# A minibinder interface on a rosid CBM-cenC domain-containing protein

The surface that the binder covers consists of a long helix and an adjoining patch of strands and loops. It belongs to a CBM-cenC domain-containing protein from rosids, of which the sequence shown may be a single domain. All structures and changes in binding described here come from prediction, and none from experiment.

Target sequence: MIKNPELNEGLIGWSTFGNTVIEHRNESDGNKFVVAGKRNHFQDSVSQKAYLENDKLYTFSAWVQVSEEKALVRAVFRTVTGLKRAAETVAESKCWSMLKGGLTVDASGPAELFFETDNTSVEVWVDSVSLQPFTQEEWMSHHVESIEKVSHSTRTGNIYNIERSEK

Starting binder: NESMDEVYERFLRVLASMPELRFSKSQIQQLAKRLFELYMRAMRQGRDPTEEELRELIRRVAAGQ

In silico complex, binder last:
Amino acid sequence: MIKNPELNEGLIGWSTFGNTVIEHRNESDGNKFVVAGKRNHFQDSVSQKAYLENDKLYTFSAWVQVSEEKALVRAVFRTVTGLKRAAETVAESKCWSMLKGGLTVDASGPAELFFETDNTSVEVWVDSVSLQPFTQEEWMSHHVESIEKVSHSTRTGNIYNIERSEK
Amino acid sequence: NESMDEVYERFLRVLASMPELRFSKSQIQQLAKRLFELYMRAMRQGRDPTEEELRELIRRVAAGQ
Repeated sequence: MIKNPELNEGLIGWSTFGNTVIEHRNESDGNKFVVAGKRNHFQDSVSQKAYLENDKLYTFSAWVQVSEEKALVRAVFRTVTGLKRAAETVAESKCWSMLKGGLTVDASGPAELFFETDNTSVEVWVDSVSLQPFTQEEWMSHHVESIEKVSHSTRTGNIYNIERSEK
Repeated sequence: NESMDEVYERFLRVLASMPELRFSKSQIQQLAKRLFELYMRAMRQGRDPTEEELRELIRRVAAGQ
């Protein structure tokens, strides 16, 4: 679970990774986010500590932007057994891009979220960070109904197409 | 690299492609359980589950294995 994920409580829960200056910002619509600037190393970014368990599957998401042009951004966890990449995307200026991925760890223990961006001359903007743990039991409770629905459709001769059911 | 939701959506499409198979309620629970286990295993190996792995999972559950 990420503390202050929407940045509505200023910078509470957020710190620096490496050598950077972090600040809290607002967009004109009232949206709040955290910025890492004055970066000198590709791993200089915003950070939050967590505790990760090796019997859980984590889903990760975050919204990111860079101050100029485009840059590849990675969300990474430093774990007791090394670095684990959770997600990556090409981030843009003037538009939020979603980081989305999955994460497991080889051993339970403390971990530290940070972000990698090769272009050190840009700021990295981060918002709406989510890390959601699932046990097997929790996963089953969310998904059995959909599997049953699809199984029922094939039994009645209808083929269920999940992709066509959007909107 | 797929998220868990993307793997799940792909699994549902594979399941729908096998209309001849029949599942009891306990077998549907086994499908959910084994899909989670397959995804956890694939993530630990740094890969996505393959379509053949999804098909084999479904076949084994349908056969009571």

The 65-residue binder lays two helices across this surface, meeting W139, M140, H143 and I147 on the target helix and L57 and G102 on the strands. Each round applies substitutions to the baseline, the best design so far, and is judged against it.

## The target helix and neighbouring strands

Round 1 makes F36W in the binder's second helix, where phenylalanine lies against target L57, T135, Q136 and W139. The design ranks better, and W36 enters the baseline. Tryptophan meets the same residues, so its larger ring may simply cover them more fully. Elsewhere, binder S3 leaves target K100, and binder M4 leaves T59 and F134.

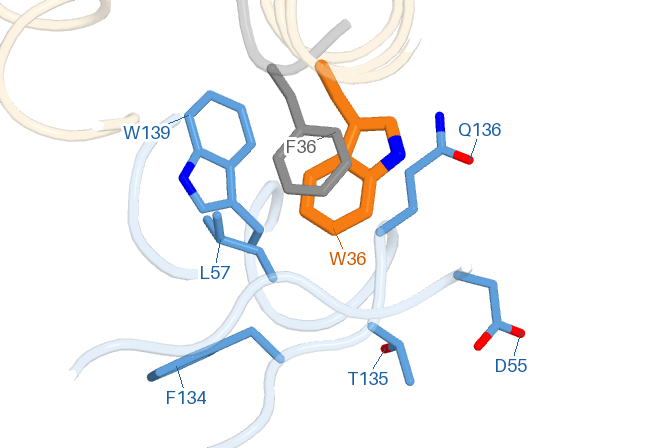
F36W, with the old side chain in gray, the new one in orange, and target residues including L57, Q136 and W139 in blue. Here and below, any dashes link polar atoms that lie close in one sampled model; the text goes by what most predictions agree on, which may be fewer bonds.

Round 2 pairs L15Y in the first helix with L35R in the second. These leucines touch target V150 and W139, respectively. By the model, the variant is far less likely to bind, and it is discarded. It cannot be placed reliably on the target. A charge beside W139 or a bulky ring beside V150 could be responsible, but the two are not separated.

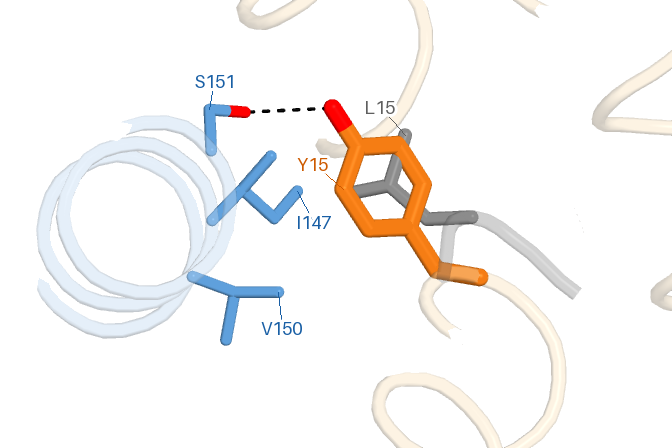
L15Y beside target I147, V150 and S151.

Round 3 introduces E2M/Y8I. Binder E2, in the N-terminal loop, has no lasting contact, while Y8 in the first helix touches target W139, H143, S146 and I147 and hydrogen-bonds to the H143 backbone. The pair ranks better and both are carried forward. I8 retains only W139 and H143, but M2 forms a backbone-to-backbone hydrogen bond with target G102. Binder S3 settles against K100 and G101, and M4 trades L57 for F134. The N-terminus appears better seated, though this round cannot credit either substitution alone.

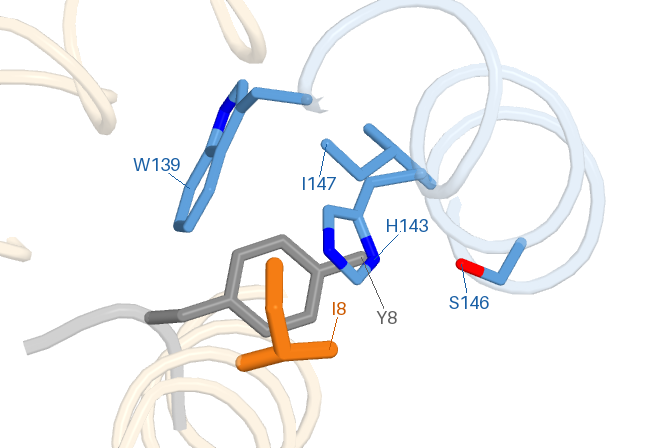
Y8I with target W139, H143, S146 and I147.

Round 4 is the reversion W36F, at a tryptophan that now touches target F134 as well as L57, T135, Q136 and W139. The ranking is essentially unchanged, so W36 stays. Phenylalanine loses F134, while binder N1, M4 and K33 gain contacts with target G102, T59 and Q136, respectively. These may compensate, and either aromatic residue seems adequate in this background.

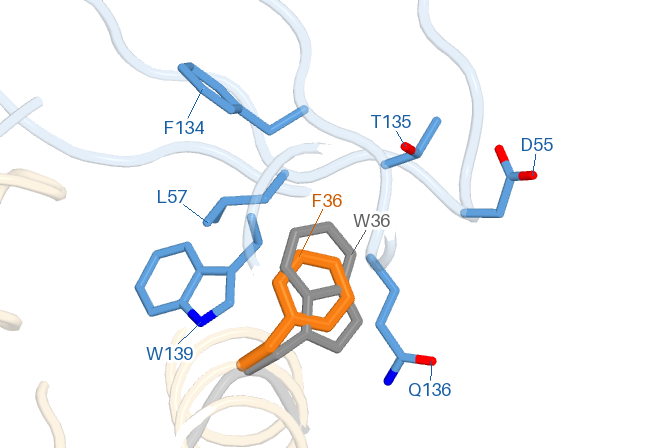
W36F among target L57, F134, T135, Q136 and W139.

## The helical face around M140 and I147

Round 5 tests K33A in the second helix, where lysine rests against target M140. The variant is about as likely to bind, by the model, and the baseline keeps K33. Alanine still reaches M140, suggesting that the lysine's length and charge add little.

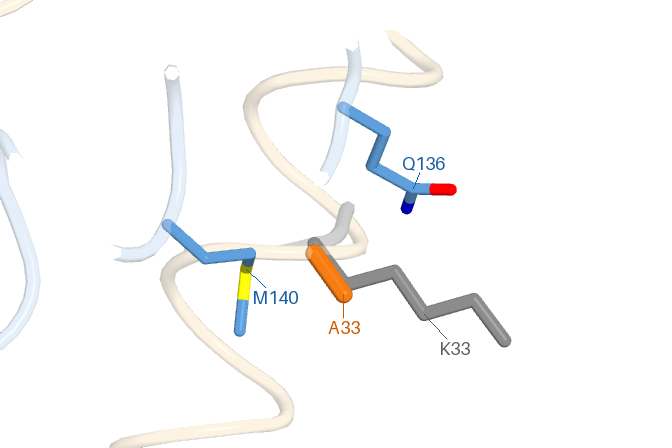
K33A near target Q136 and M140.

In round 6, F11L replaces a first-helix ring that contacts target I147. The result is expected to be a far weaker binder and is dropped. Leucine still touches I147, and binder M4 regains L57, but binder P19, Q29 and Y39 lose target T154, M140 and W139, respectively. Such scattered losses suggest that the ring helps hold the binder's helices in position.

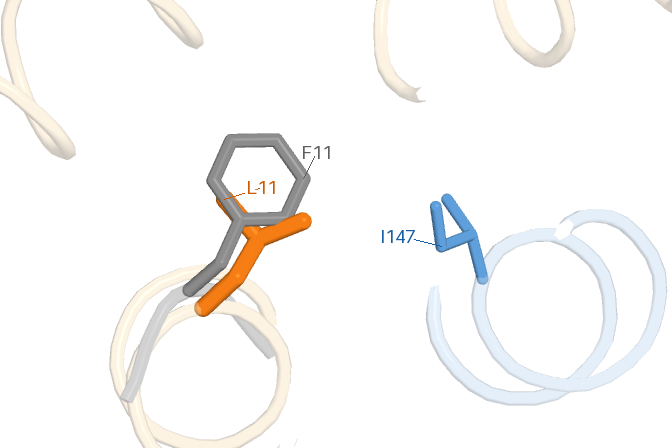
F11L next to target I147.

Round 7 combines A16Q/A32D. Binder A16, in the first helix, only grazes target V150, T154 and Y160. A32, in the second, sits against M140 and hydrogen-bonds through its backbone to W139. This design ranks far worse and is set aside, with no dependable bound arrangement predicted. Burying a carboxylate in so close a nonpolar contact is a plausible cause, although the glutamine may also contribute.

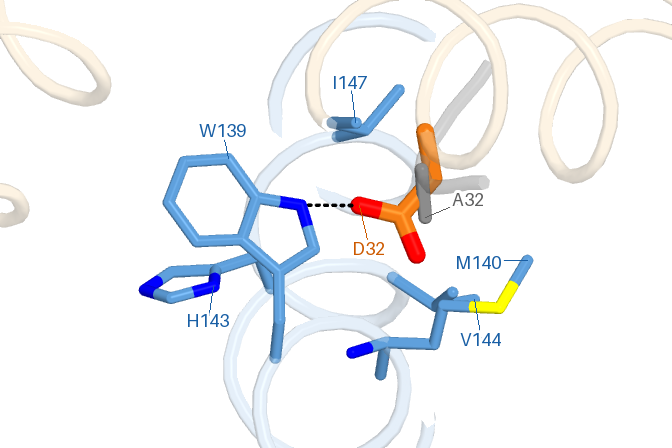
A32D facing target W139, M140, H143, V144 and I147.

## The strand edge and the surroundings of H143

Round 8 makes M43L late in the second helix, where methionine touches target G102 and T104. The design is expected to be a much stronger binder, and L43 joins the baseline. Leucine keeps those contacts and adds L103, while binder M4 recovers T59. A branched, less flexible side chain probably fits this stretch of strand more snugly.

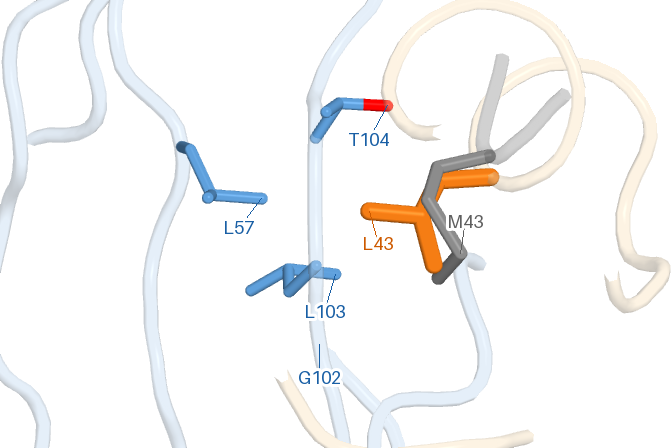
M43L with target L57, G102, L103 and T104.

Round 9 introduces M4E at the start of the first helix, where methionine meets target T59, F134, W139 and H143. It ranks about level with the baseline, which retains M4. Glutamate loses T59 but keeps the others and hydrogen-bonds to H143, perhaps offsetting the lost nonpolar contact.

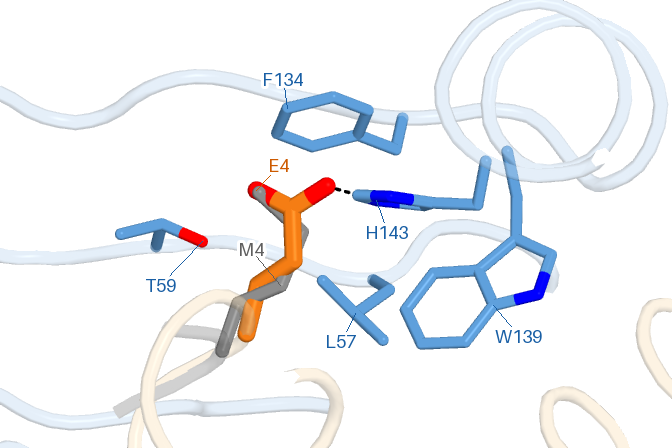
M4E among target L57, T59, F134, W139 and H143.

Round 10 is the reversion I8Y, at an isoleucine lying against target W139 and H143. The model makes this variant far less likely to bind, so I8 remains. Tyrosine recovers S146, I147 and its hydrogen bond to the H143 backbone, and binder M4 returns to L57. However, binder M2 loses its bond to G102, M4 leaves H143 and Q29 leaves M140. The large ring seems to gain local contacts by displacing other parts of the binder.

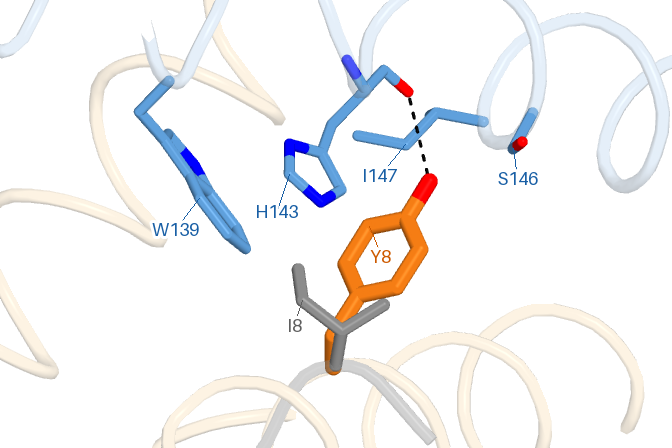
I8Y against target W139, H143, S146 and I147.

Round 11 makes I8V/L15I in the first helix. Binder I8 touches target W139 and H143, and L15 touches V150 and S151. The pair ranks worse, and neither is kept. Valine retains the same partners, I15 loses S151, and binder L43 gains L57. Reduced reach at either position could explain the decline.

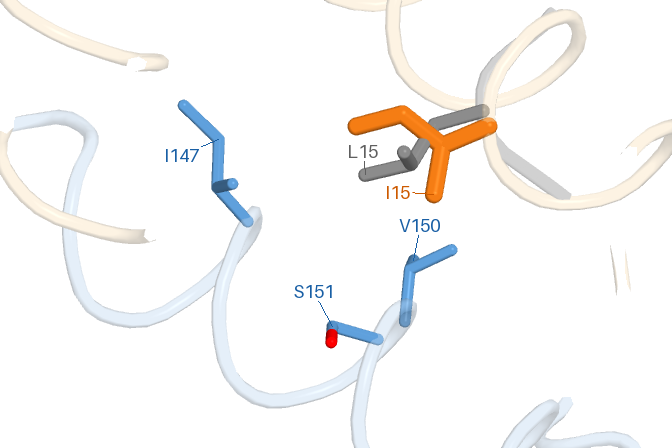
L15I beside target I147, V150 and S151.

## The loop by L57 and the length of the target helix

Round 12 tests M40H in the second helix, where methionine covers target K56, L57 and T104. A weaker binder is expected, and M40 is retained. Histidine keeps T104 and hydrogen-bonds to the N54 backbone but leaves K56 and L57. Binder L43 gains L57, and R44 forms a salt bridge with target D106. The added polar interactions apparently do not repay the nonpolar cover lost at position 40.

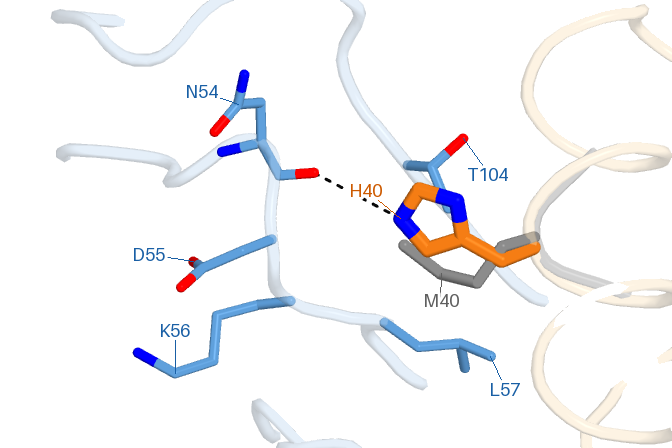
M40H with target N54, D55, K56, L57 and T104.

Round 13 makes F23Y in the loop between the binder's helices, where phenylalanine only brushes target S151 and H152. The ranking hardly moves, and the substitution is not adopted. Tyrosine makes firmer contact with S151, but this position is probably too peripheral for that to matter.

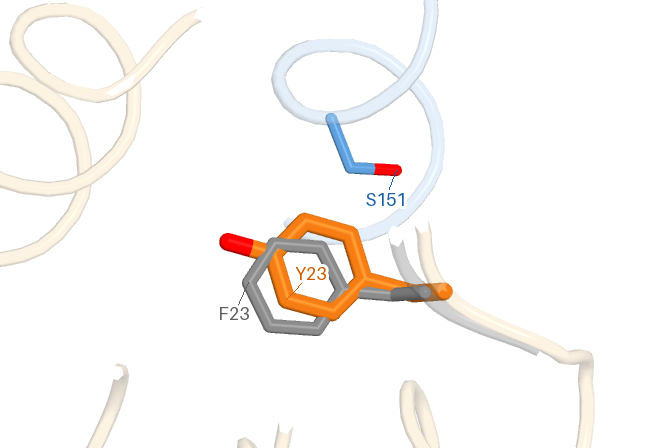
F23Y next to target S151.

Round 14 joins I28M/L35Y in the second helix. Binder I28 touches target I147 and E148, and L35 touches W139. By the model, the design is much less likely to bind, and it is rejected. M28 keeps the same partners, while Y35 adds H143. Binder I8 shifts from W139 to H142, V7 moves onto W139, M4 loses H143 and S3 loses G101. Tyrosine may crowd the first helix out of place, though an effect of M28 cannot be excluded.

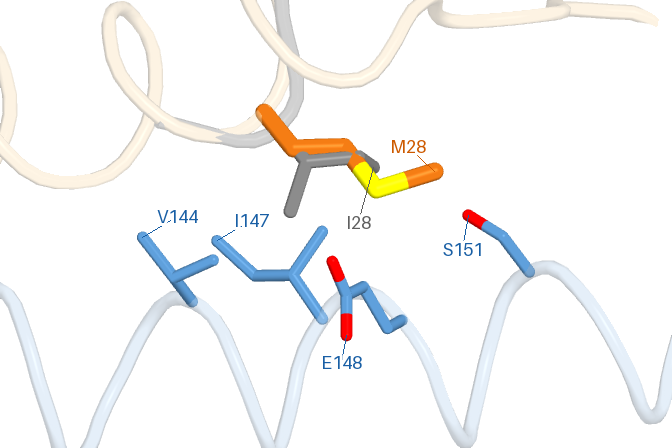
I28M near target V144, I147, E148 and S151.

Round 15 tries M40F, again replacing the methionine over target K56, L57 and T104. It is expected to bind about equally well, and the baseline stands. Phenylalanine keeps these contacts and adds D55. Binder K33 and E37 engage Q136 and L43 reaches L57, while W36 loses F134. Taken with the histidine result, this suggests that a ring is acceptable if it preserves nonpolar contact with K56 and L57.

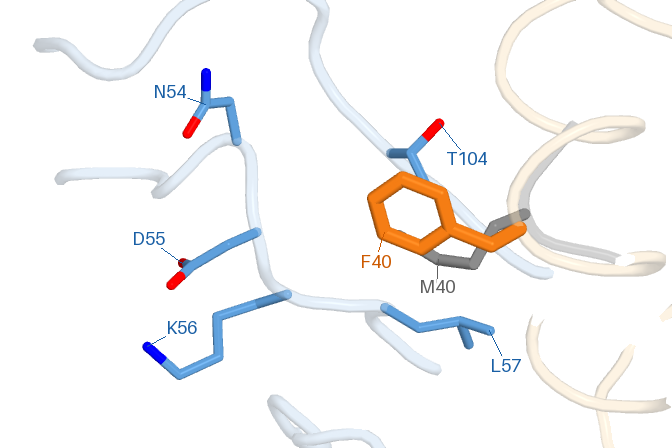
M40F with target N54, D55, K56, L57 and T104.

Round 16 makes I8L, replacing the isoleucine against target W139 and H143. The variant ranks worse and is not taken up. Leucine holds H143 but loses W139. As the two side chains are isomers, shape is the likely cause: isoleucine appears to reach both residues without tyrosine's disruptive bulk.

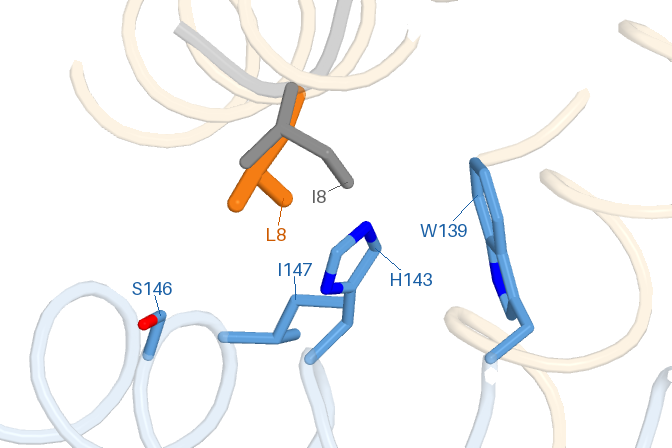
I8L beside target W139, H143, S146 and I147.

## The interface as a whole

The best design is the baseline from round 8, carrying E2M/Y8I/F36W/M43L. It ranks far better than the starting binder, and its interface is predicted with confidence.

Final binder: NMSMDEVIERFLRVLASMPELRFSKSQIQQLAKRLWELYMRALRQGRDPTEEELRELIRRVAAGQ

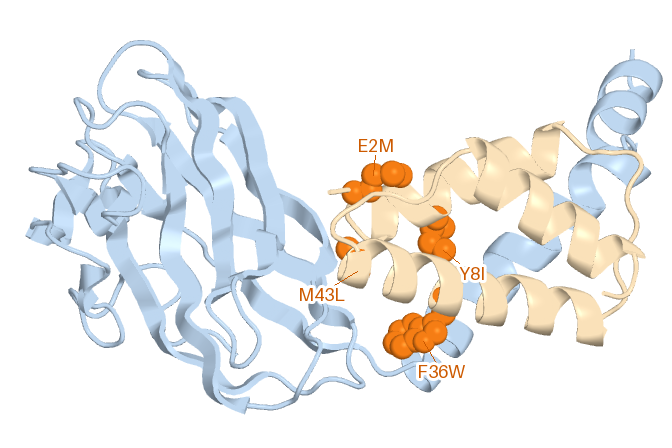
The final complex, with the target in pale blue, the binder in pale orange and the side chains that differ from the start as orange spheres.

The predictions favor closely fitted, largely nonpolar cover of the target helix and the strands beside it. The clearest preferences in the binder are isoleucine at position 8 against target W139 and H143, phenylalanine at 11 against I147, and leucine at 43 along G102 to T104. Binder position 36 suits an aromatic residue between target L57 and W139, and position 40 suits methionine or phenylalanine over K56 and L57. The better-ranked arrangement also includes a backbone hydrogen bond from the binder's N-terminal loop to target G102. Binder positions 4, 23 and 33 tolerate the substitutions tried.

The predictions disfavor tyrosine or leucine at binder position 8, leucine at 11 and histidine at 40. Evidence from paired substitutions is less certain, but supports keeping L15, A16, I28, A32 and L35, and avoiding charge or added bulk where the second helix meets target W139 and M140. An extra contact or hydrogen bond is not favored when it comes at the expense of the surrounding fit.